# Side-chain swaps in a minibinder against a tetracyclin repressor-like protein

The target is the Tetracyclin repressor-like C-terminal domain-containing protein from Bacteria candidate phyla.

Target sequence: MRPIGPALVDEVWRDISRYPPERVQAEARGFLEQQPHVATFAAVLMKQFEEPVQQAAFGLCFLLFKVLEQSLGRPFPLLAEERIQQAYEANVGWLSGTEAGAESLLDTLPAGAHASLLSYIMSVFYGGDGGHDTQVKTNLFLLLKTLTEALDIGAVDG

Starting binder: NKPLDEAPLTPRQLRYWQLQKGILFSEEKKEEAKKEFKELEKEFEKTEEGRKEFKEFREKLINFLLFNLDKFFSNN

This is the structural model for those sequences.
Amino acid sequence: MRPIGPALVDEVWRDISRYPPERVQAEARGFLEQQPHVATFAAVLMKQFEEPVQQAAFGLCFLLFKVLEQSLGRPFPLLAEERIQQAYEANVGWLSGTEAGAESLLDTLPAGAHASLLSYIMSVFYGGDGGHDTQVKTNLFLLLKTLTEALDIGAVDG
Amino acid sequence: NKPLDEAPLTPRQLRYWQLQKGILFSEEKKEEAKKEFKELEKEFEKTEEGRKEFKEFREKLINFLLFNLDKFFSNN
């Protein structure tokens, strides 16, 4: 497995940015067809957002899936619905136990690959200068953190 | 290229969607929603008509997500 870090994320971001639109669509469709439960989870959470945030949310999900796929070095197996639900419920429980705002949520994560990945990906969203409220940032973080944990099937502690 | 909420859903497809929302967003109802969701999944699997109906729902979900992806990379 290739380690998750800024170099990998930069490489993946650069590669995807060079894809023709047809390739982006084809790769995303292939992933969604192979991962019906990820598709449902993402769609349900995204419908809570306004349209510009919906667009950012799924783009960041695609980036996240590509980084984790490159790190794994092979296609993902079909993720069980329960794996995604359990990760989500754990994250909701974790959030309910913290009093930190959205900007400090990353600081409460244990140091490691997931914190680094989520930091990078959230910085792409923040760099868009959206001025988004705390609830939007928290819900986006919840979506991305849950998918990271569910898709990182090679993690020792995951 | 229509958003998911604007695409017509059959009654079973709509129920599936609503149960997913209940599982994720309703603490007091989520265990009931999980149980009914499992039953509905089995119902979709029982017949060829049900499997086709579920496949059509999956296409609606995928099209919604892909629509958003085009917009993301066009803007970045």

All structures and outcomes here are computed predictions, not laboratory measurements.

Variant 1. Phe67→Tyr changes a residue in the binder's third helix that makes no lasting target contact. The predicted effect on binding is favorable, and this variant becomes the parent for further swaps. Tyrosine finds no steady partner either, and binder Asp70 loses its packing and hydrogen bond with target Gln25, so the contacts do not explain the gain.

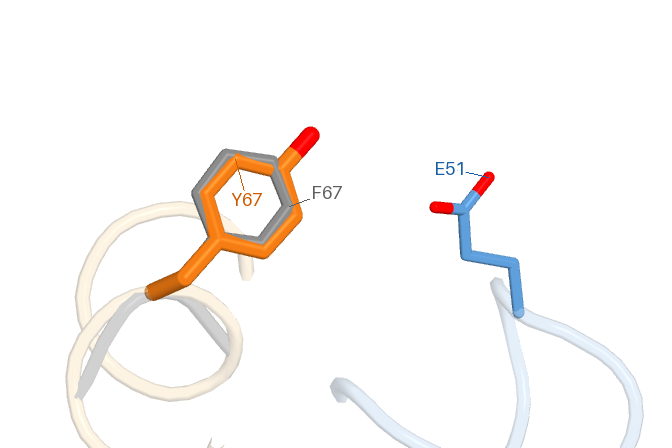
Phe67→Tyr, with the old side chain in gray, the new one in orange and target Glu51 in blue. The close-ups each come from a single predicted structure, whose polar contacts are dashed; the description keeps to bonds found in a majority of the models.

Variant 2. Phe73→Met replaces a third-helix ring that rests against target Ile16, Val24 and Phe62. According to the model, the swap likely has no effect on binding, and the parent stays. Methionine keeps the first two partners and trades Phe62 for target Trp13, suggesting that a flexible nonpolar chain can serve this patch about as well as a ring.

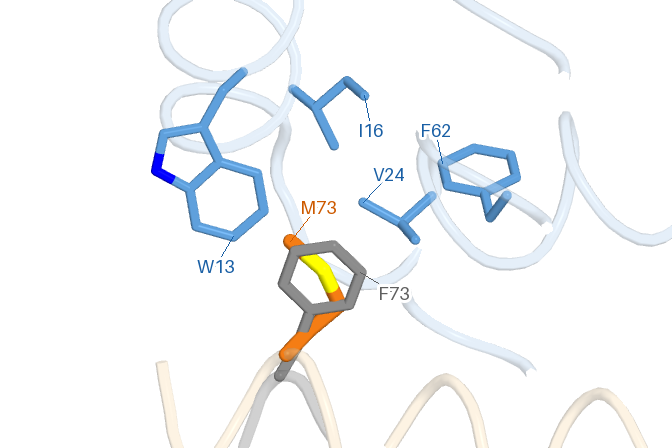
Phe73→Met with target Trp13, Ile16, Val24 and Phe62.

Variant 3. Asn1→Trp alters the binder's first residue, a loop position without a stable target partner. Taken on its own, the swap appears to disfavor predicted binding and is dropped. Tryptophan gains no steady contact. Binder Leu4 leaves target Lys47 while binder Leu61 gains target Ala39 and Ala43, but these shifts offer no clear cause.

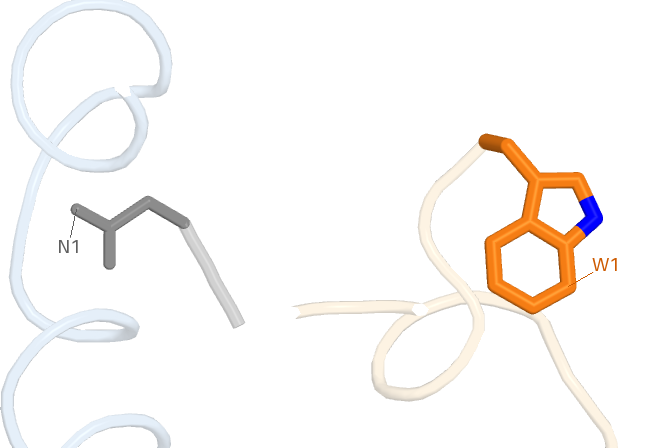
Asn1→Trp, with the old binder laid onto the new pose and no target residue near enough to draw.

Variant 4. Phe72→Leu removes a third-helix ring that lies against target Trp13, Gln55, Ala56 and Gly59. The swap seems to hurt predicted binding badly, so Phe72 stays. Leucine reaches only Trp13 and Gly59, and binder Asn68 loses its hydrogen bond to the target's Gln55 backbone. Alanine and glycine leave room on a helix surface, which a broad ring probably fills better than a branched chain.

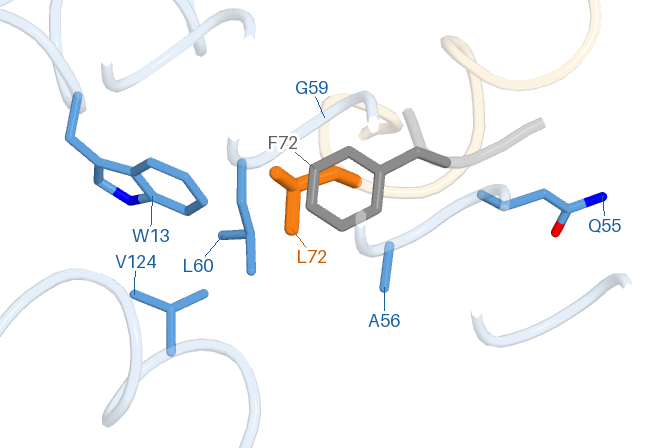
Phe72→Leu with target Trp13, Gln55, Ala56, Gly59, Leu60 and Val124.

Variant 5. Leu66→Phe enlarges a third-helix residue that touches target Ala28, Arg29 and Leu32 and makes a backbone hydrogen bond to target Gln25. The computed effect on binding is strongly detrimental, and the parent stands. The variant cannot be placed reliably on the target, so its contacts are unknown. The rigid ring may be too bulky for the space leucine occupies.

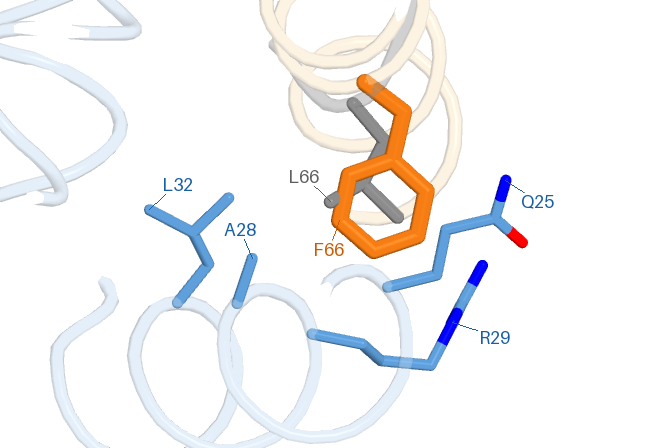
Leu66→Phe with target Gln25, Ala28, Arg29 and Leu32.

Variant 6. Phe72→Val puts a short, branched chain in place of the ring covering target Trp13, Gln55, Ala56 and Gly59. From what the model says, it likely diminishes binding greatly, and it is not kept. Valine misses Trp13 and Ala56, and the hydrogen bond from binder Asn68 disappears again. Together with the leucine result, this suggests that the site needs size and flatness as well as hydrophobicity.

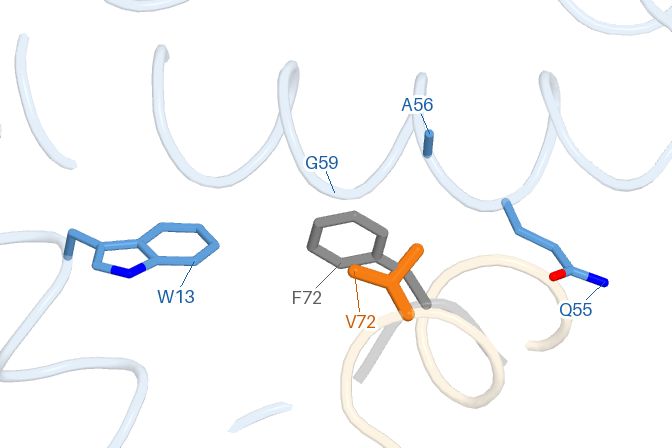
Phe72→Val with target Trp13, Gln55, Ala56 and Gly59.

Variant 7. Leu24→Ala trims a first-helix residue nestled among target Phe41, Val44 and Tyr88, with a backbone hydrogen bond to the last. By itself, the swap appears to disfavor modelled binding heavily, so Leu24 remains. Alanine only grazes target Gln85 and Tyr88, and binder Lys34 loses its salt bridge to target Glu89. A lone methyl group probably leaves this hydrophobic patch underfilled.

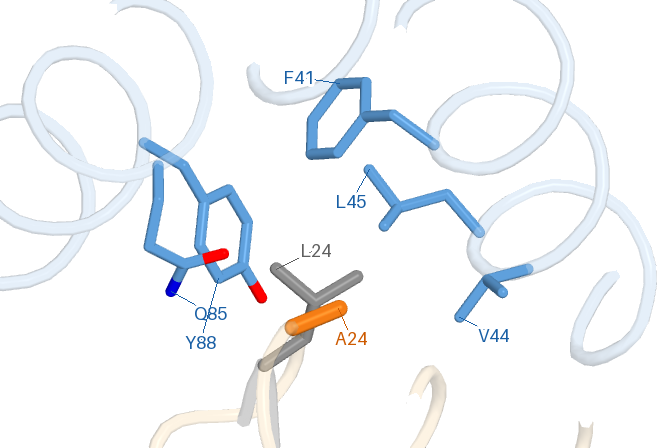
Leu24→Ala with target Phe41, Val44, Leu45, Gln85 and Tyr88.

Variant 8. Leu66→Ser places a small polar residue where leucine meets target Ala28, Arg29 and Leu32. It seems to hurt computed binding severely and is discarded. The backbone hydrogen bond to target Gln25 survives, but all the leucine's packing is gone. Since phenylalanine also fares poorly, the site appears to need a nonpolar chain close to leucine in size and shape.

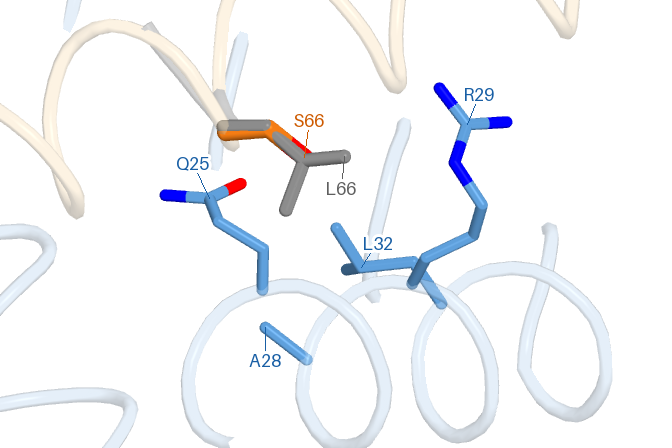
Leu66→Ser with target Gln25, Ala28, Arg29 and Leu32.

Variant 9. Leu4→Glu adds a negative charge to the binder's opening loop, where leucine leans on target Lys47. The predicted effect on binding is neutral, leaving the parent unchanged. Glutamate forms no lasting contact, even with that oppositely charged lysine, so the original packing probably contributes little.

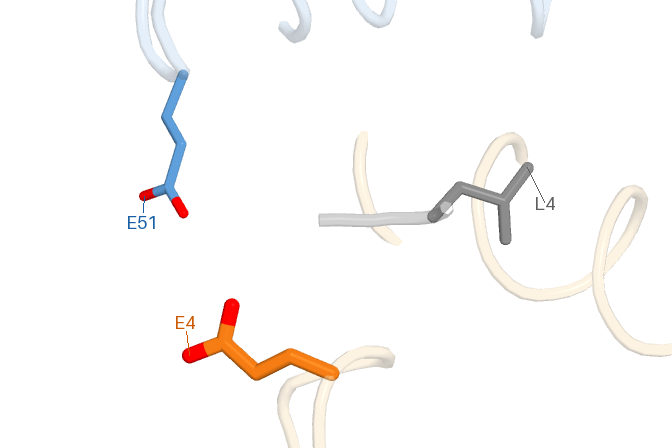
Leu4→Glu with target Glu51, the old binder laid onto the new pose.

Variant 10. Phe64→Leu replaces a third-helix ring in contact with target Ala43, Met46, Lys47 and Gln54. In the model, this likely has no effect on binding, and Phe64 is retained. Leucine holds only Met46 and Lys47, which apparently suffices. The same substitution is costly at binder position 72, so the worth of a ring depends on its surroundings.

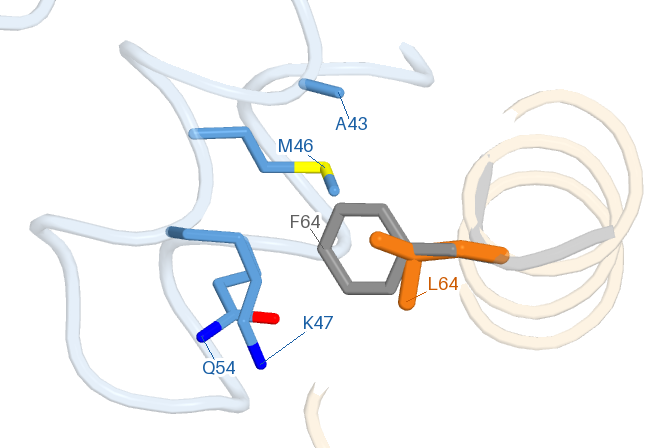
Phe64→Leu with target Ala43, Met46, Lys47 and Gln54.

Variant 11. Asn1→Gln lengthens the binder's first side chain, which has no steady hold on the target. Taken alone, it appears neutral for predicted binding and is not carried forward. Glutamine also stays free, and a new salt bridge from binder Lys2 to target Glu51 brings no evident benefit, perhaps because the loop is mobile.

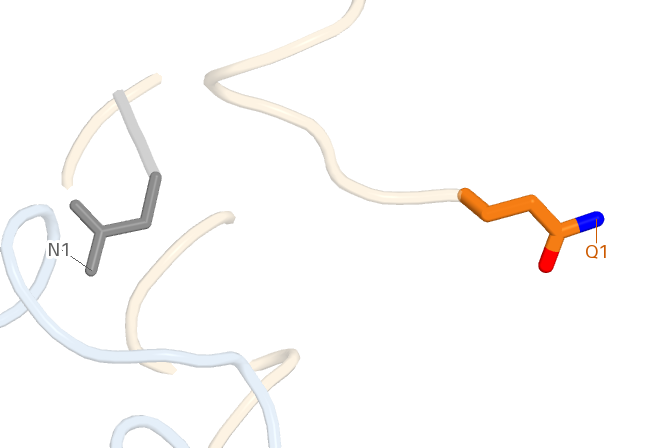
Asn1→Gln, with the old binder laid onto the new pose and no target residue near enough to draw.

Variant 12. Leu65→Ile moves the branch point of a third-helix side chain set against target Leu32, Ala39, Ala42, Ala43, Met46 and Phe58. The swap seems to help predicted binding and joins Tyr67 in the new parent. Isoleucine gives up Ala42 and Met46 but keeps the rest. Among other shifts, binder Phe64 trades target Met46 for Phe58, and binder Gln20 gains target Val44. The benefit may come from a better overall seating of the helices, even though isoleucine itself touches less.

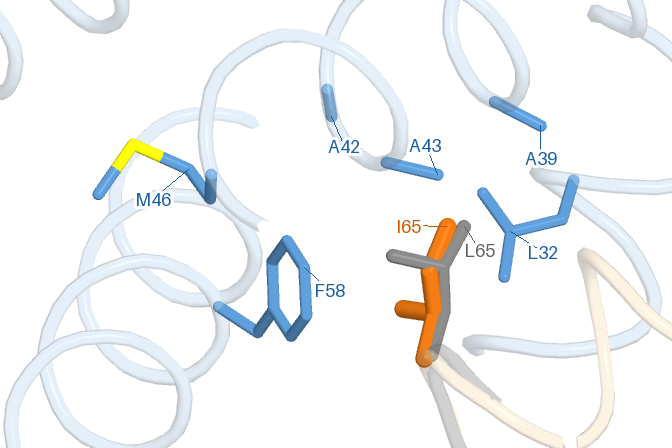
Leu65→Ile with target Leu32, Ala39, Ala42, Ala43, Met46 and Phe58.

Variant 13. Lys21→Tyr exchanges a first-helix lysine, which touches target Val44, for an aromatic residue. The expected effect on binding is neutral, and the parent is kept. Tyrosine touches the same valine, while binder Lys2 loses a hydrogen bond to target Gln54. The ring seemingly adds little to what lysine's hydrocarbon stem provides.

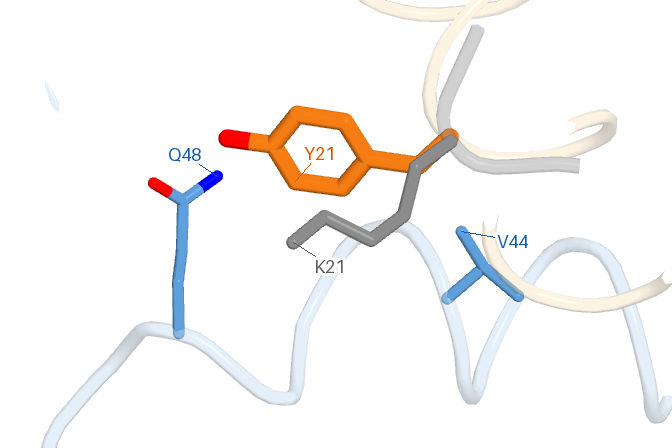
Lys21→Tyr with target Val44 and Gln48.

Variant 14. Asn63→Asp puts a charge on a third-helix residue that hydrogen-bonds to target Arg29. By the model's account, binding is likely unaffected, so Asn63 stays. Aspartate forms a salt bridge with Arg29, but binder Glu59 loses its own bridge to that arginine. One ion pair probably just replaces another.

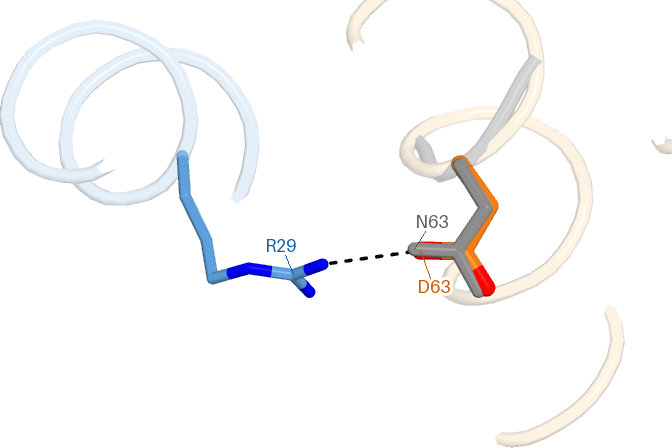
Asn63→Asp with target Arg29.

Variant 15. Leu61→Val shortens a third-helix side chain resting on target Thr40. On its own, the swap appears to favor computed binding, and the variant becomes the parent. Valine lies against target Ala39 instead, with no other contacts changing. Its compact shape may sit more comfortably against this target helix.

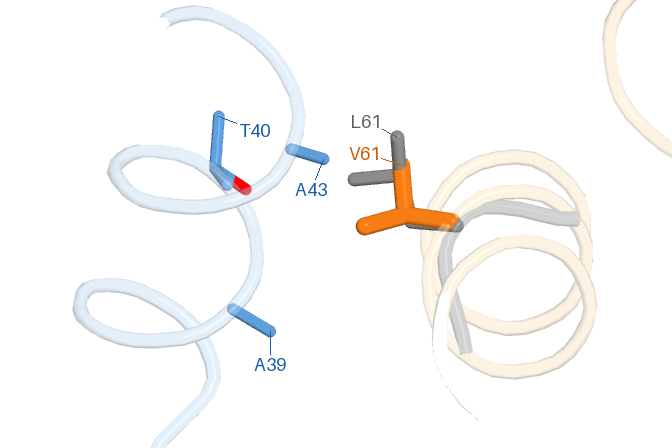
Leu61→Val with target Ala39, Thr40 and Ala43.

Variant 16. Phe37→His puts a polar ring in the second helix, where phenylalanine touches target Glu81. The swap seems neutral for modelled binding and is not adopted. Histidine hydrogen-bonds to Glu81, plausibly an even trade for the lost packing.

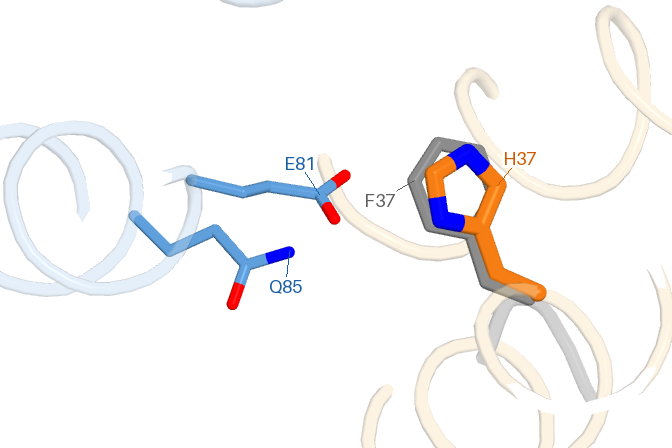
Phe37→His with target Glu81 and Gln85.

The best design overall is variant 15, which carries Leu61→Val + Leu65→Ile + Phe67→Tyr. It ranks far above the start, and its interface is predicted with confidence.

Final binder: NKPLDEAPLTPRQLRYWQLQKGILFSEEKKEEAKKEFKELEKEFEKTEEGRKEFKEFREKVINFILYNLDKFFSNN

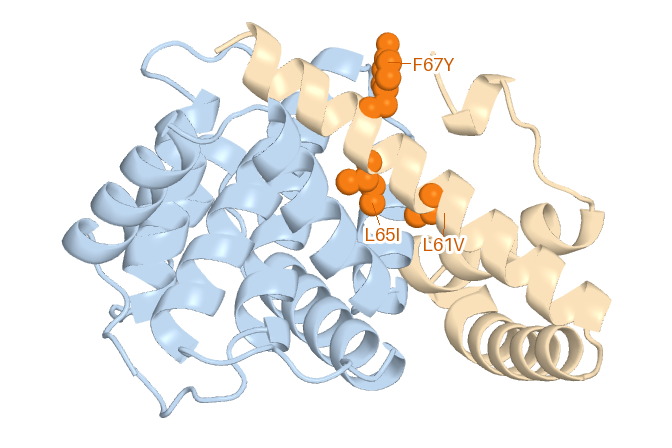
The final complex, with the target in pale blue, the binder in pale orange and the side chains that differ from the start as orange spheres.

The predictions favor a binder that meets this target's helices with closely fitted nonpolar side chains. Of the positions tested, Leu24, Leu66 and Phe72 carry the interface. Position 24 needs leucine's reach toward target Phe41, Val44 and Tyr88, position 66 a medium aliphatic chain against target Ala28, Arg29 and Leu32, and position 72 a broad ring over target Gln55, Ala56 and Gly59. Near target Ala39, the β-branched Val61 and Ile65 each outperform leucine, and tyrosine is preferred at 67 for reasons the contacts do not reveal.

Binder positions 4, 21, 37, 63, 64 and 73 tolerate the swaps tried, and new polar pairings with target Arg29 or Glu81 bring no predicted gain. The changes to avoid are shrinking Leu24 or Phe72, giving position 66 a bulky ring or a small polar group, and placing tryptophan at the binder's first position.